Designing a minibinder against a DUF2203 domain-containing protein

The surface covered by the binder was formed mainly by helices and loops of the target, a DUF2203 domain-containing protein from the Nitrospinae/Tectomicrobia group. It offered nonpolar side chains, charged groups and backbone atoms available for hydrogen bonds.

Target sequence: MAIFTLEEARRLLPQVKDITQHYHDLVEEQRDALADPNDAAEVARVEQHMNELLQEWASALNALGVDVKGLWLADFDSGDGYYYCWQLGEADIEHFHRYETGFAGRRPIDLLD

Starting binder, 75 residues: SEYRFFFGILVLMMFLTMNGFPDEAREMLREIGRSPKDEAVEKFEEFIEVLREEGGFSEEELDEITASFDEIINQ

Co-folded model of the target and the binder:
């Protein structure tokens, strides 16, 4: 995985957002295709397709050096004991969390100054 | 559609499966997704405790799973 300054992470974010939105929309289309959650064959086909989409999403972010630790979350390693973190739907990178905590431990980026 | 919760859990399950989540834990999530929400919360809490007692999951990993579940159930 790569090491980012905040400025480098923010510069890459538009591409991360586009990729993540694209795969999120494709996964959501599988919801519309699922007519009966009790039909085991139908559910299995949807599961297989979602697995492929999620693997492609994670691989695309990993190819940019970005960590994928949670669903529709992106972590940019600062190299200093914390990740700059972004969740799908957020306009910019506005939070960080330490290596030893997860998303629930995220803090506003302003606290790093 | 009317299966929003079930679908959300299914997506979470598939995400965890691609990260090496064991088959037994998958089936627990599948049952949770088919449960009424009040029962699902209790089953999820039990599920997390099972994972914690098994070992092999850090508190960070359990926290990420819990955050995803909370997002799904509060939609």
């Amino acid at each position: 995985m790569a090491i980012f300054t905040l400025e480098e992470a923010r510069r890459l974010l538009p591409q991360v957002k586009d990729i993540t939105q694209h795969y999120h929309d494709l996964v959501e289309e599988q919801r519309d295709a699922l007519a009966d959650p009790n039909d085991a064959a139908e559910v299995a086909r949807v599961e297989q397709h979602m697995n492929e989409l999620l693997q492609e999403w994670a691989s695309a972010l990993n190819a940019l050096g970005v960590d994928v630790k949670g669903l529709w979350l992106a972590d940019f390693d600062s190299g200093d004991g914390y990740y700059y973190c972004w969740q799908l739907g957020e306009a910019d990178i506005e939070h960080f969390h330490r290596y030893e905590t997860g998303f629930a431990g995220r803090r506003p980026i302003d606290l790093l100054d | 559609s009317e299966y929003r919760f079930f679908f959300g859990i299914l997506v979470l399950m598939m995400f965890l499966t691609m990260n090496g989540f064991p088959d037994e834990a998958r089936e627990m999530l599948r049952e949770i997704g088919r449960s009424p929400k009040d029962e699902a919360v209790e089953k999820f809490e039990e599920f997390i405790e099972v994972l914690r007692e098994e070992g092999g999951f850090s508190e960070e990993e359990l926290d990420e799973i819990t955050a995803s579940f909370d997002e799904i159930i509060n939609q």

All structures and effects described here were computed by prediction, and binding was never measured.

At the start, binder helix 1 laid a largely hydrophobic face against target residues including V27, M50, L54 and L71. Helix 2 contributed arginines, and helix 4 reached the target loop around F103. Each new design was made from the best design so far and compared with it, and its mutations were carried forward only if it came out ahead. Mutations always refer to the binder.

1. M18->G/R30->E changed a methionine that rested on target L54 and Q55 and an arginine that formed a salt bridge with target E47. The pair was predicted to be very harmful. No reliable binding arrangement emerged. Glycine removes side-chain packing and destabilizes helices, while glutamate could repel target E47, so either may have contributed.

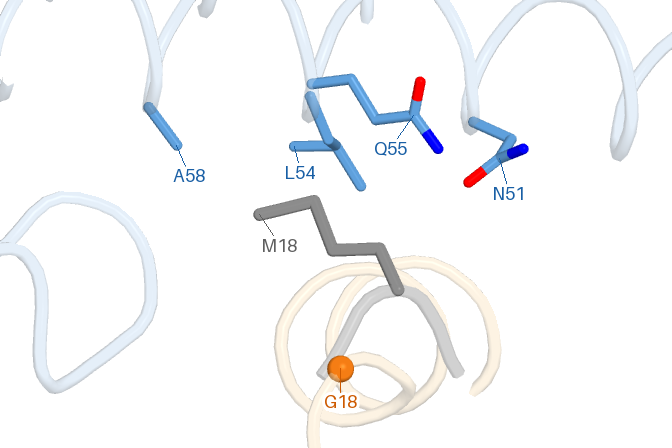
M18->G, overlaid on the earlier pose, with the old side chain gray, the new residue orange and target N51, L54, Q55 and A58 blue. Each close-up shows one of several predicted models, with close polar atoms joined by dashes; the text goes by what most predictions agree on, which may be fewer bonds.

2. M14->K/E60->F replaced a methionine lying against target E47, M50 and N51 and a glutamate touching target E100 and T101. This design came out far behind in the prediction. Its position on the target was uncertain. Burying a charge beside target M50 may have been costly, although the phenylalanine's effect could not be separated.

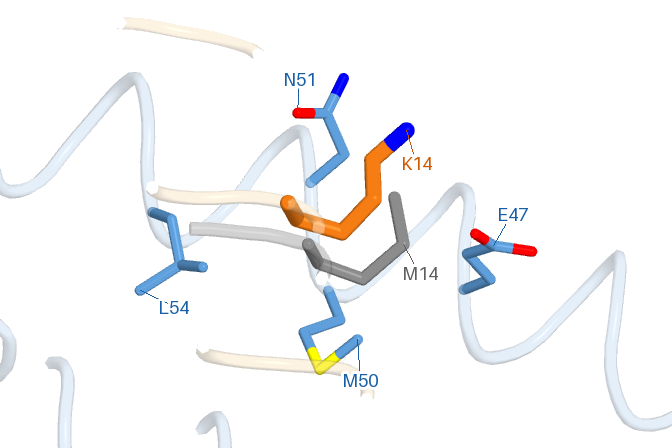
M14->K beside target E47, M50, N51 and L54.

3. In L10->F/R34->V, the original leucine had contacted target E47 and M50, and the arginine had hydrogen-bonded to target N38 and the P37 backbone. The mutations were expected to hurt badly. The complex was left unresolved. The ring may have crowded the interface, and a valine side chain cannot supply hydrogen bonds.

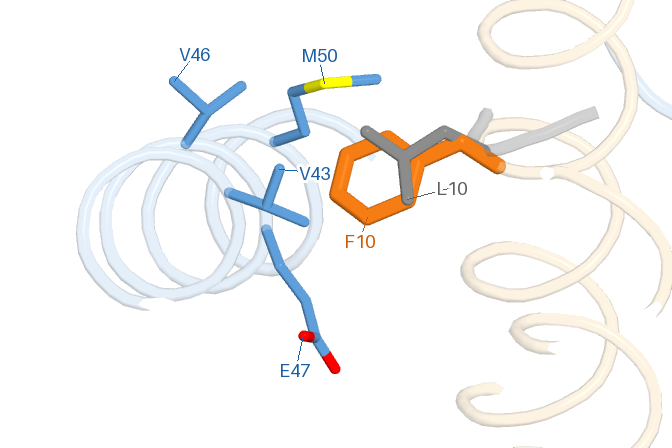
L10->F near target V43, V46, E47 and M50.

4. V11->Q/A67->E altered a valine nestled against target V27, M50 and L71 and an alanine that grazed target F103. Together they were predicted to be severely damaging. No dependable contacts could be assigned. Glutamine plausibly suited the valine's nonpolar surroundings poorly, since a buried amide needs hydrogen-bond partners.

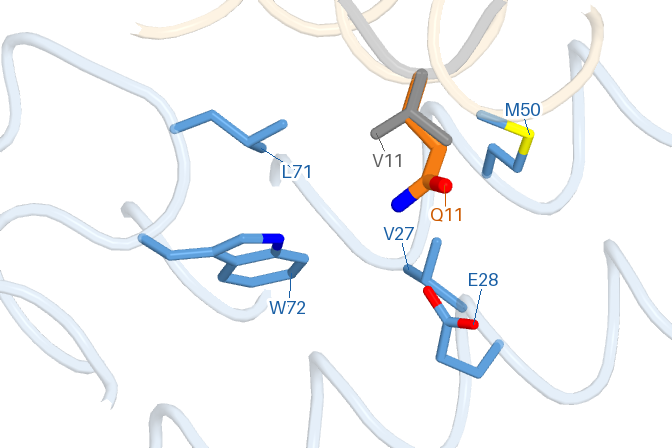
V11->Q among target V27, E28, M50, L71 and W72.

5. Y3->L/F7->D exchanged two aromatic residues, the tyrosine on target P37 and the phenylalanine spanning target V27, E28, Q30, R31 and M50. The prediction put this design far behind. It found no convincing placement. Aspartate at position 7 probably sacrificed broad packing while bringing negative charge near target E28, though it was not tested alone.

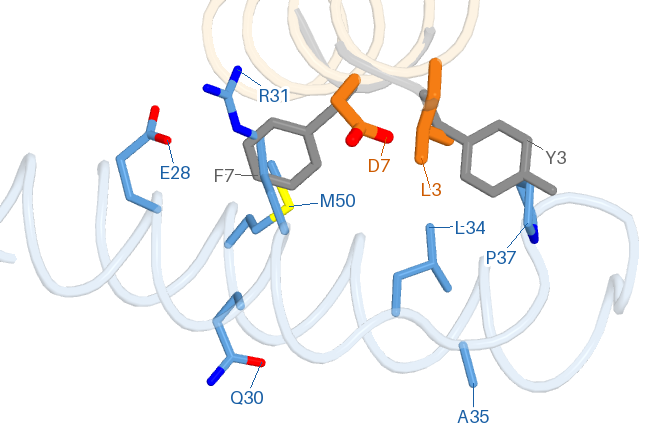
F7->D and Y3->L with target E28, Q30, R31, L34, A35, P37 and M50.

6. M18->W/R30->W/E64->Q changed the methionine on target L54 and Q55, the arginine paired with target E47, and a glutamate that touched target F103 and hydrogen-bonded to its backbone. The combination was predicted to be highly harmful. How it would dock remained unclear. Tryptophan's bulk and the lost salt bridge were both possible causes.

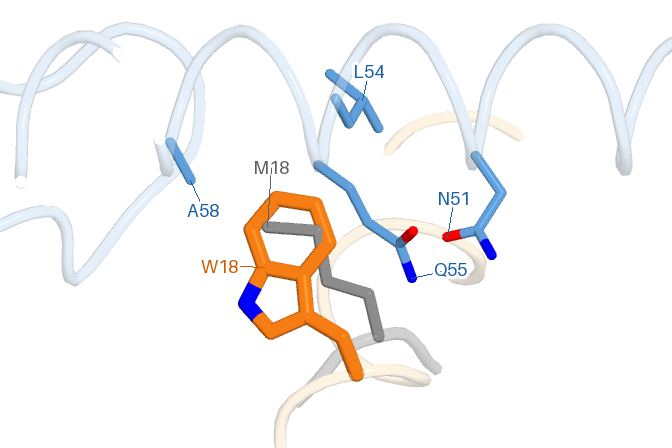
M18->W facing target N51, L54, Q55 and A58.

7. Y3->W/F15->L/E60->H replaced the tyrosine on target P37, a phenylalanine against target W57, V68, K69, G70 and L71, and the glutamate beside target E100 and T101. These mutations were expected to hurt greatly. With no trustworthy model of the complex, the contacts did not explain why.

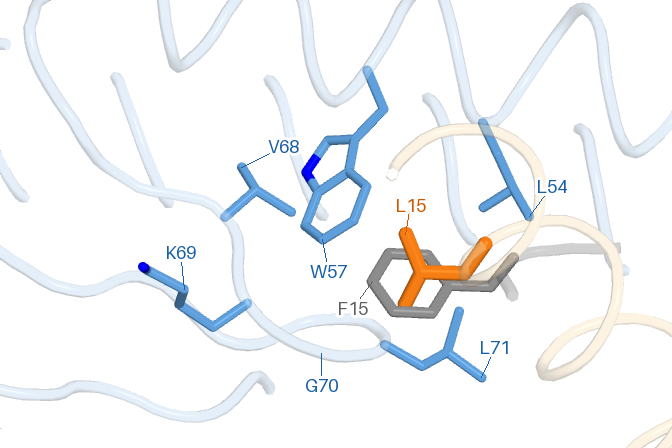
F15->L beside target L54, W57, V68, K69, G70 and L71.

8. Y3->Q/L10->H put polar side chains where tyrosine had touched target P37 and leucine had met target E47 and M50. The design came out behind in the prediction, leaving the starting sequence as the best design so far. Its binding mode was uncertain. Histidine may have matched target M50 less well than leucine in shape and polarity.

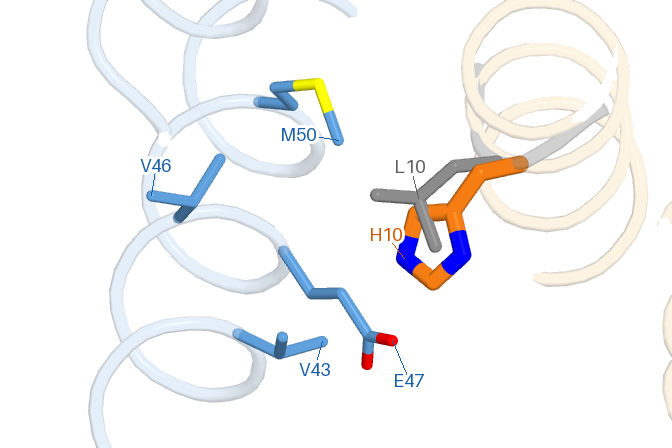
L10->H near target V43, V46, E47 and M50.

9. Y3->K/F15->T replaced the tyrosine on target P37 and the phenylalanine against target W57 and the V68 to L71 loop. The pair was predicted to be helpful, and this became the best design so far. Binder K3 lay against target L34 and hydrogen-bonded to its backbone, whereas T15 only brushed target L71. Binder M14 gained target L54, M18 left target Q55, V11 left target V27, and R4 no longer sat near the like-charged target R31. The new hydrogen bond may have helped, or the smaller threonine may have let helix 1 settle differently.

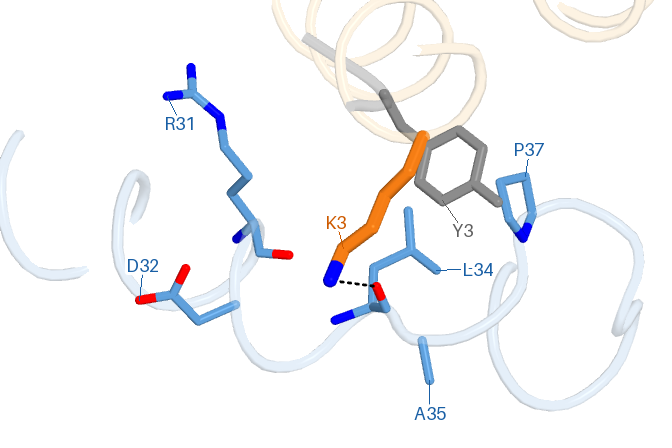
Y3->K with target R31, D32, L34, A35 and P37.

10. F6->V/L10->V/M18->A shortened three side chains. Binder F6 had covered target L34, P37 and V43, L10 had met target E47 and M50, and M18 by now reached target L54, W57, V68 and G70. The changes were predicted to be very damaging. The binder could not be placed reliably, probably because too much hydrophobic packing disappeared at once.

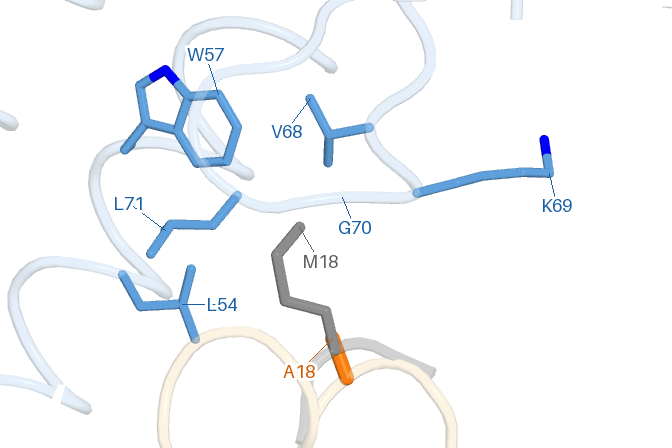
M18->A, overlaid on the earlier pose, with target L54, W57, V68, K69, G70 and L71.

11. E2->F/F7->Y changed a glutamate with no lasting target contact and the phenylalanine on target V27, E28, Q30, R31 and M50. In the prediction, the design fell far behind. No clear interface formed. Tyrosine's added hydroxyl may have been hard to accommodate, or losing the glutamate may have destabilized the start of the helix.

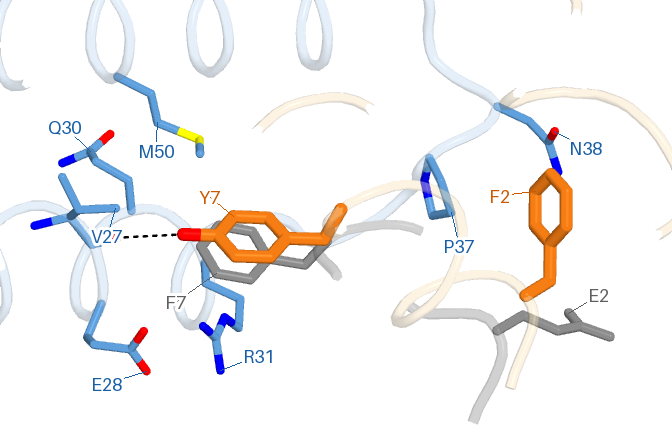
F7->Y and E2->F with target V27, E28, Q30, R31, P37, N38 and M50.

12. V11->Y/E64->I replaced two lightly engaged residues, the valine near target M50 and L71 and the glutamate near target F103 and A104. The pair was expected to hurt severely. The new contacts were indeterminate. Position 11 may have lacked room for a ring, and isoleucine offered the target loop no polar group.

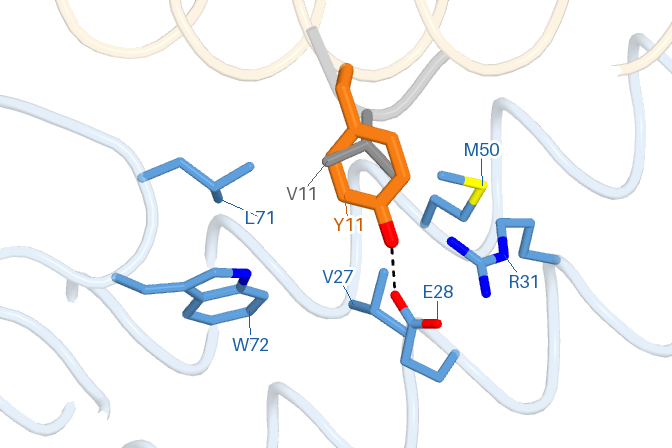
V11->Y among target V27, E28, R31, M50, L71 and W72.

13. K3->Y/M18->Y reverted the lysine bonded to the target L34 backbone and replaced the methionine on target L54, W57, V68 and G70. This was predicted to be strongly harmful. The model gave no firm arrangement. Losing the lysine's bond may have mattered, and a rigid ring may have fitted position 18 less well than flexible methionine.

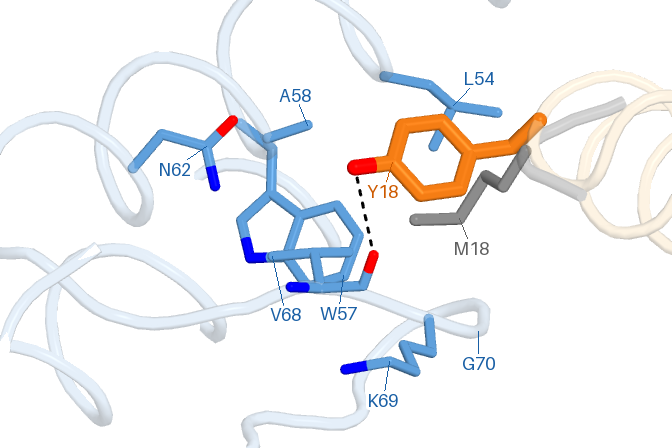
M18->Y beside target L54, W57, A58, N62, V68, K69 and G70.

14. N19->M/E64->N changed an asparagine hydrogen-bonded to the target K69 backbone and the glutamate skimming target F103 and A104. The design came out behind in the prediction. Binder M19 only grazed target K69, N64 only grazed target A104, and R4 again approached target R31. A lost hydrogen bond and renewed charge repulsion may have gone uncompensated.

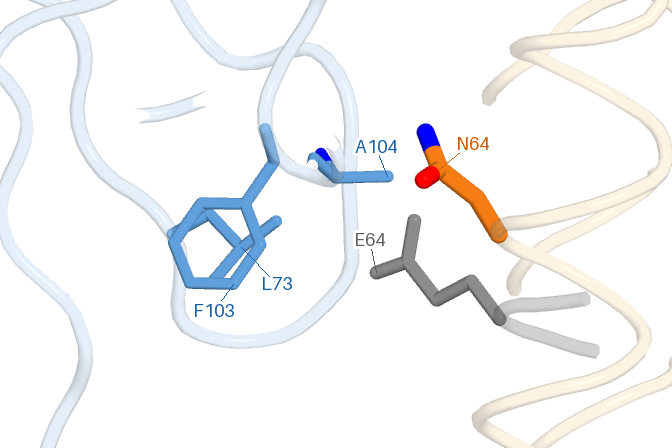
E64->N near target L73, F103 and A104.

15. M14->Q/N19->M replaced the methionine on target V27, M50 and L54 and the asparagine bonded to the target K69 backbone. The pair was predicted to be very damaging. No credible complex resulted. Giving up nonpolar packing and a hydrogen bond together may have been too costly in this sequence.

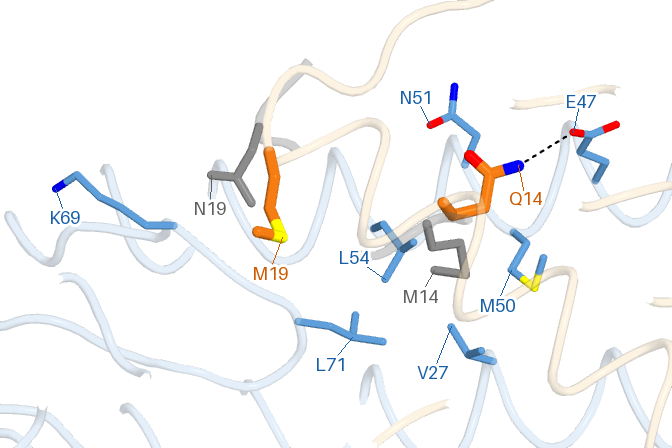
M14->Q and N19->M with target V27, E47, M50, N51, L54, K69 and L71.

16. N19->M/E60->A changed that same asparagine, bonded to target K69, and a glutamate lightly touching target T101 and G102. The combination was predicted to be advantageous, and both mutations joined K3 and T15 in the best design so far. Neither new residue held a steady target contact, so the contacts did not explain the gain. Alanine may have stabilized helix 4 or removed an unfavorable charge near target E100.

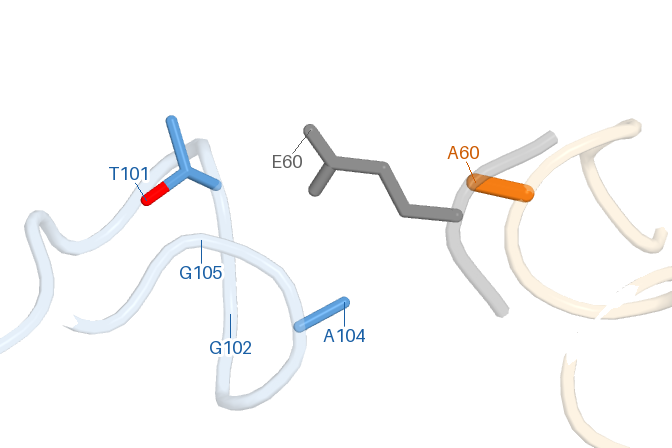
E60->A near target T101, G102, A104 and G105.

17. F6->I/F7->E/E64->W replaced one phenylalanine on target L34, P37 and V43, another on target V27, E28, Q30, R31 and M50, and the glutamate against target A104. This design finished far behind in the prediction. Its placement was unreliable. Removing both rings probably undermined the packing of helix 1, although tryptophan could also have interfered.

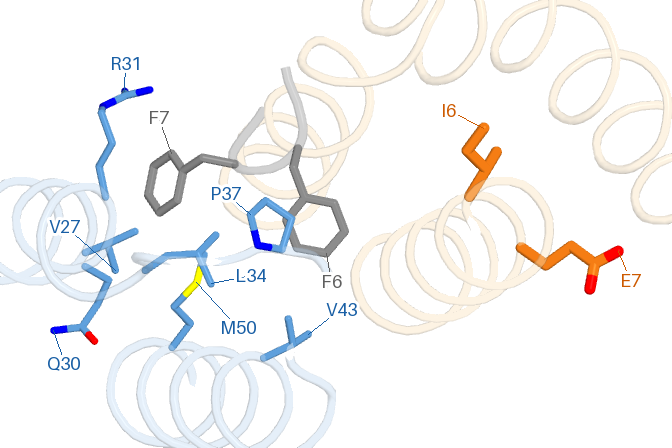
F7->E and F6->I, overlaid on the earlier pose, with target V27, Q30, R31, L34, P37, V43 and M50.

18. M14->Q/S35->K/E64->N changed the methionine on target V27, M50, L54 and L71, a loop serine with no persistent target contact, and the glutamate against target A104. The mutations were expected to help, and all were kept. Binder Q14 hydrogen-bonded to target E47 and lay against target M50 and N51. Binder N64 bonded to the backbones of target K69 and F103 and touched target L73, while K35 found no steady partner. Binder L10 gained target V43 and V11 settled onto target V27 and M50, though F7 lost target E28 and M18 lost target G70. The new hydrogen bonds plausibly contributed. Yet Q14 and N64 had each appeared in a design that fell behind, so their value probably depended on the accompanying residues.

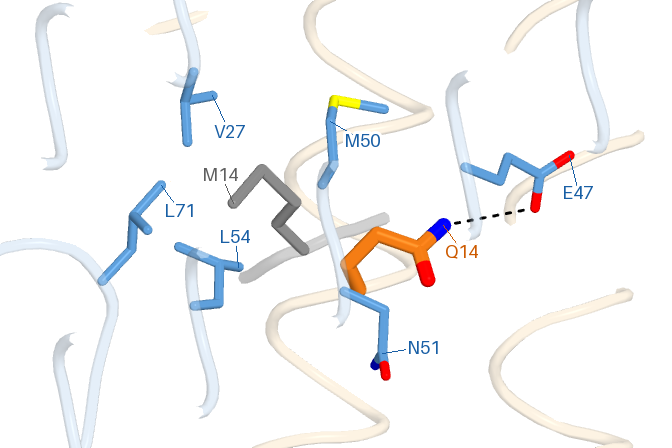
M14->Q among target V27, E47, M50, N51, L54 and L71.

Design 18 was the best overall and came out far ahead of the start, with a confidently predicted interface. It carried Y3->K/M14->Q/F15->T/N19->M/S35->K/E60->A/E64->N.

Final sequence: SEKRFFFGILVLMQTLTMMGFPDEAREMLREIGRKPKDEAVEKFEEFIEVLREEGGFSEAELDNITASFDEIINQ

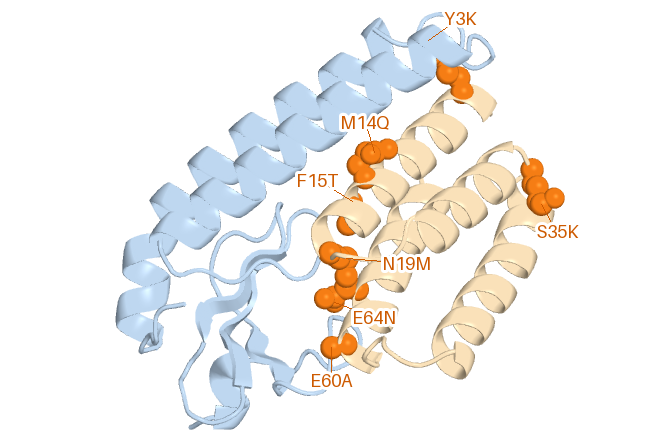
The final complex, with the target pale blue, the binder pale orange and the side chains that differ from the start as orange spheres.

Against this target, the predictions favored a helix with a closely fitted hydrophobic face: phenylalanines at binder positions 6 and 7, aliphatic L10 and V11 beside target M50, and flexible M18 against target L54 and W57. Position 15 did not need a ring when threonine came with K3. Around that face, they favored polar partners: binder Q14, R26 and R30 for target E47, K3 for the target L34 backbone, R34 for target P37 and N38, and N64 bridging the target K69 and F103 backbones, with a small alanine at binder position 60.

The predictions disfavored designs that replaced binder F6 or F7, put rings or polar groups at 10 or 11, shrank M18 or made it aromatic, or removed R30 or R34. Because every design combined mutations, these preferences applied most firmly to the combinations tried.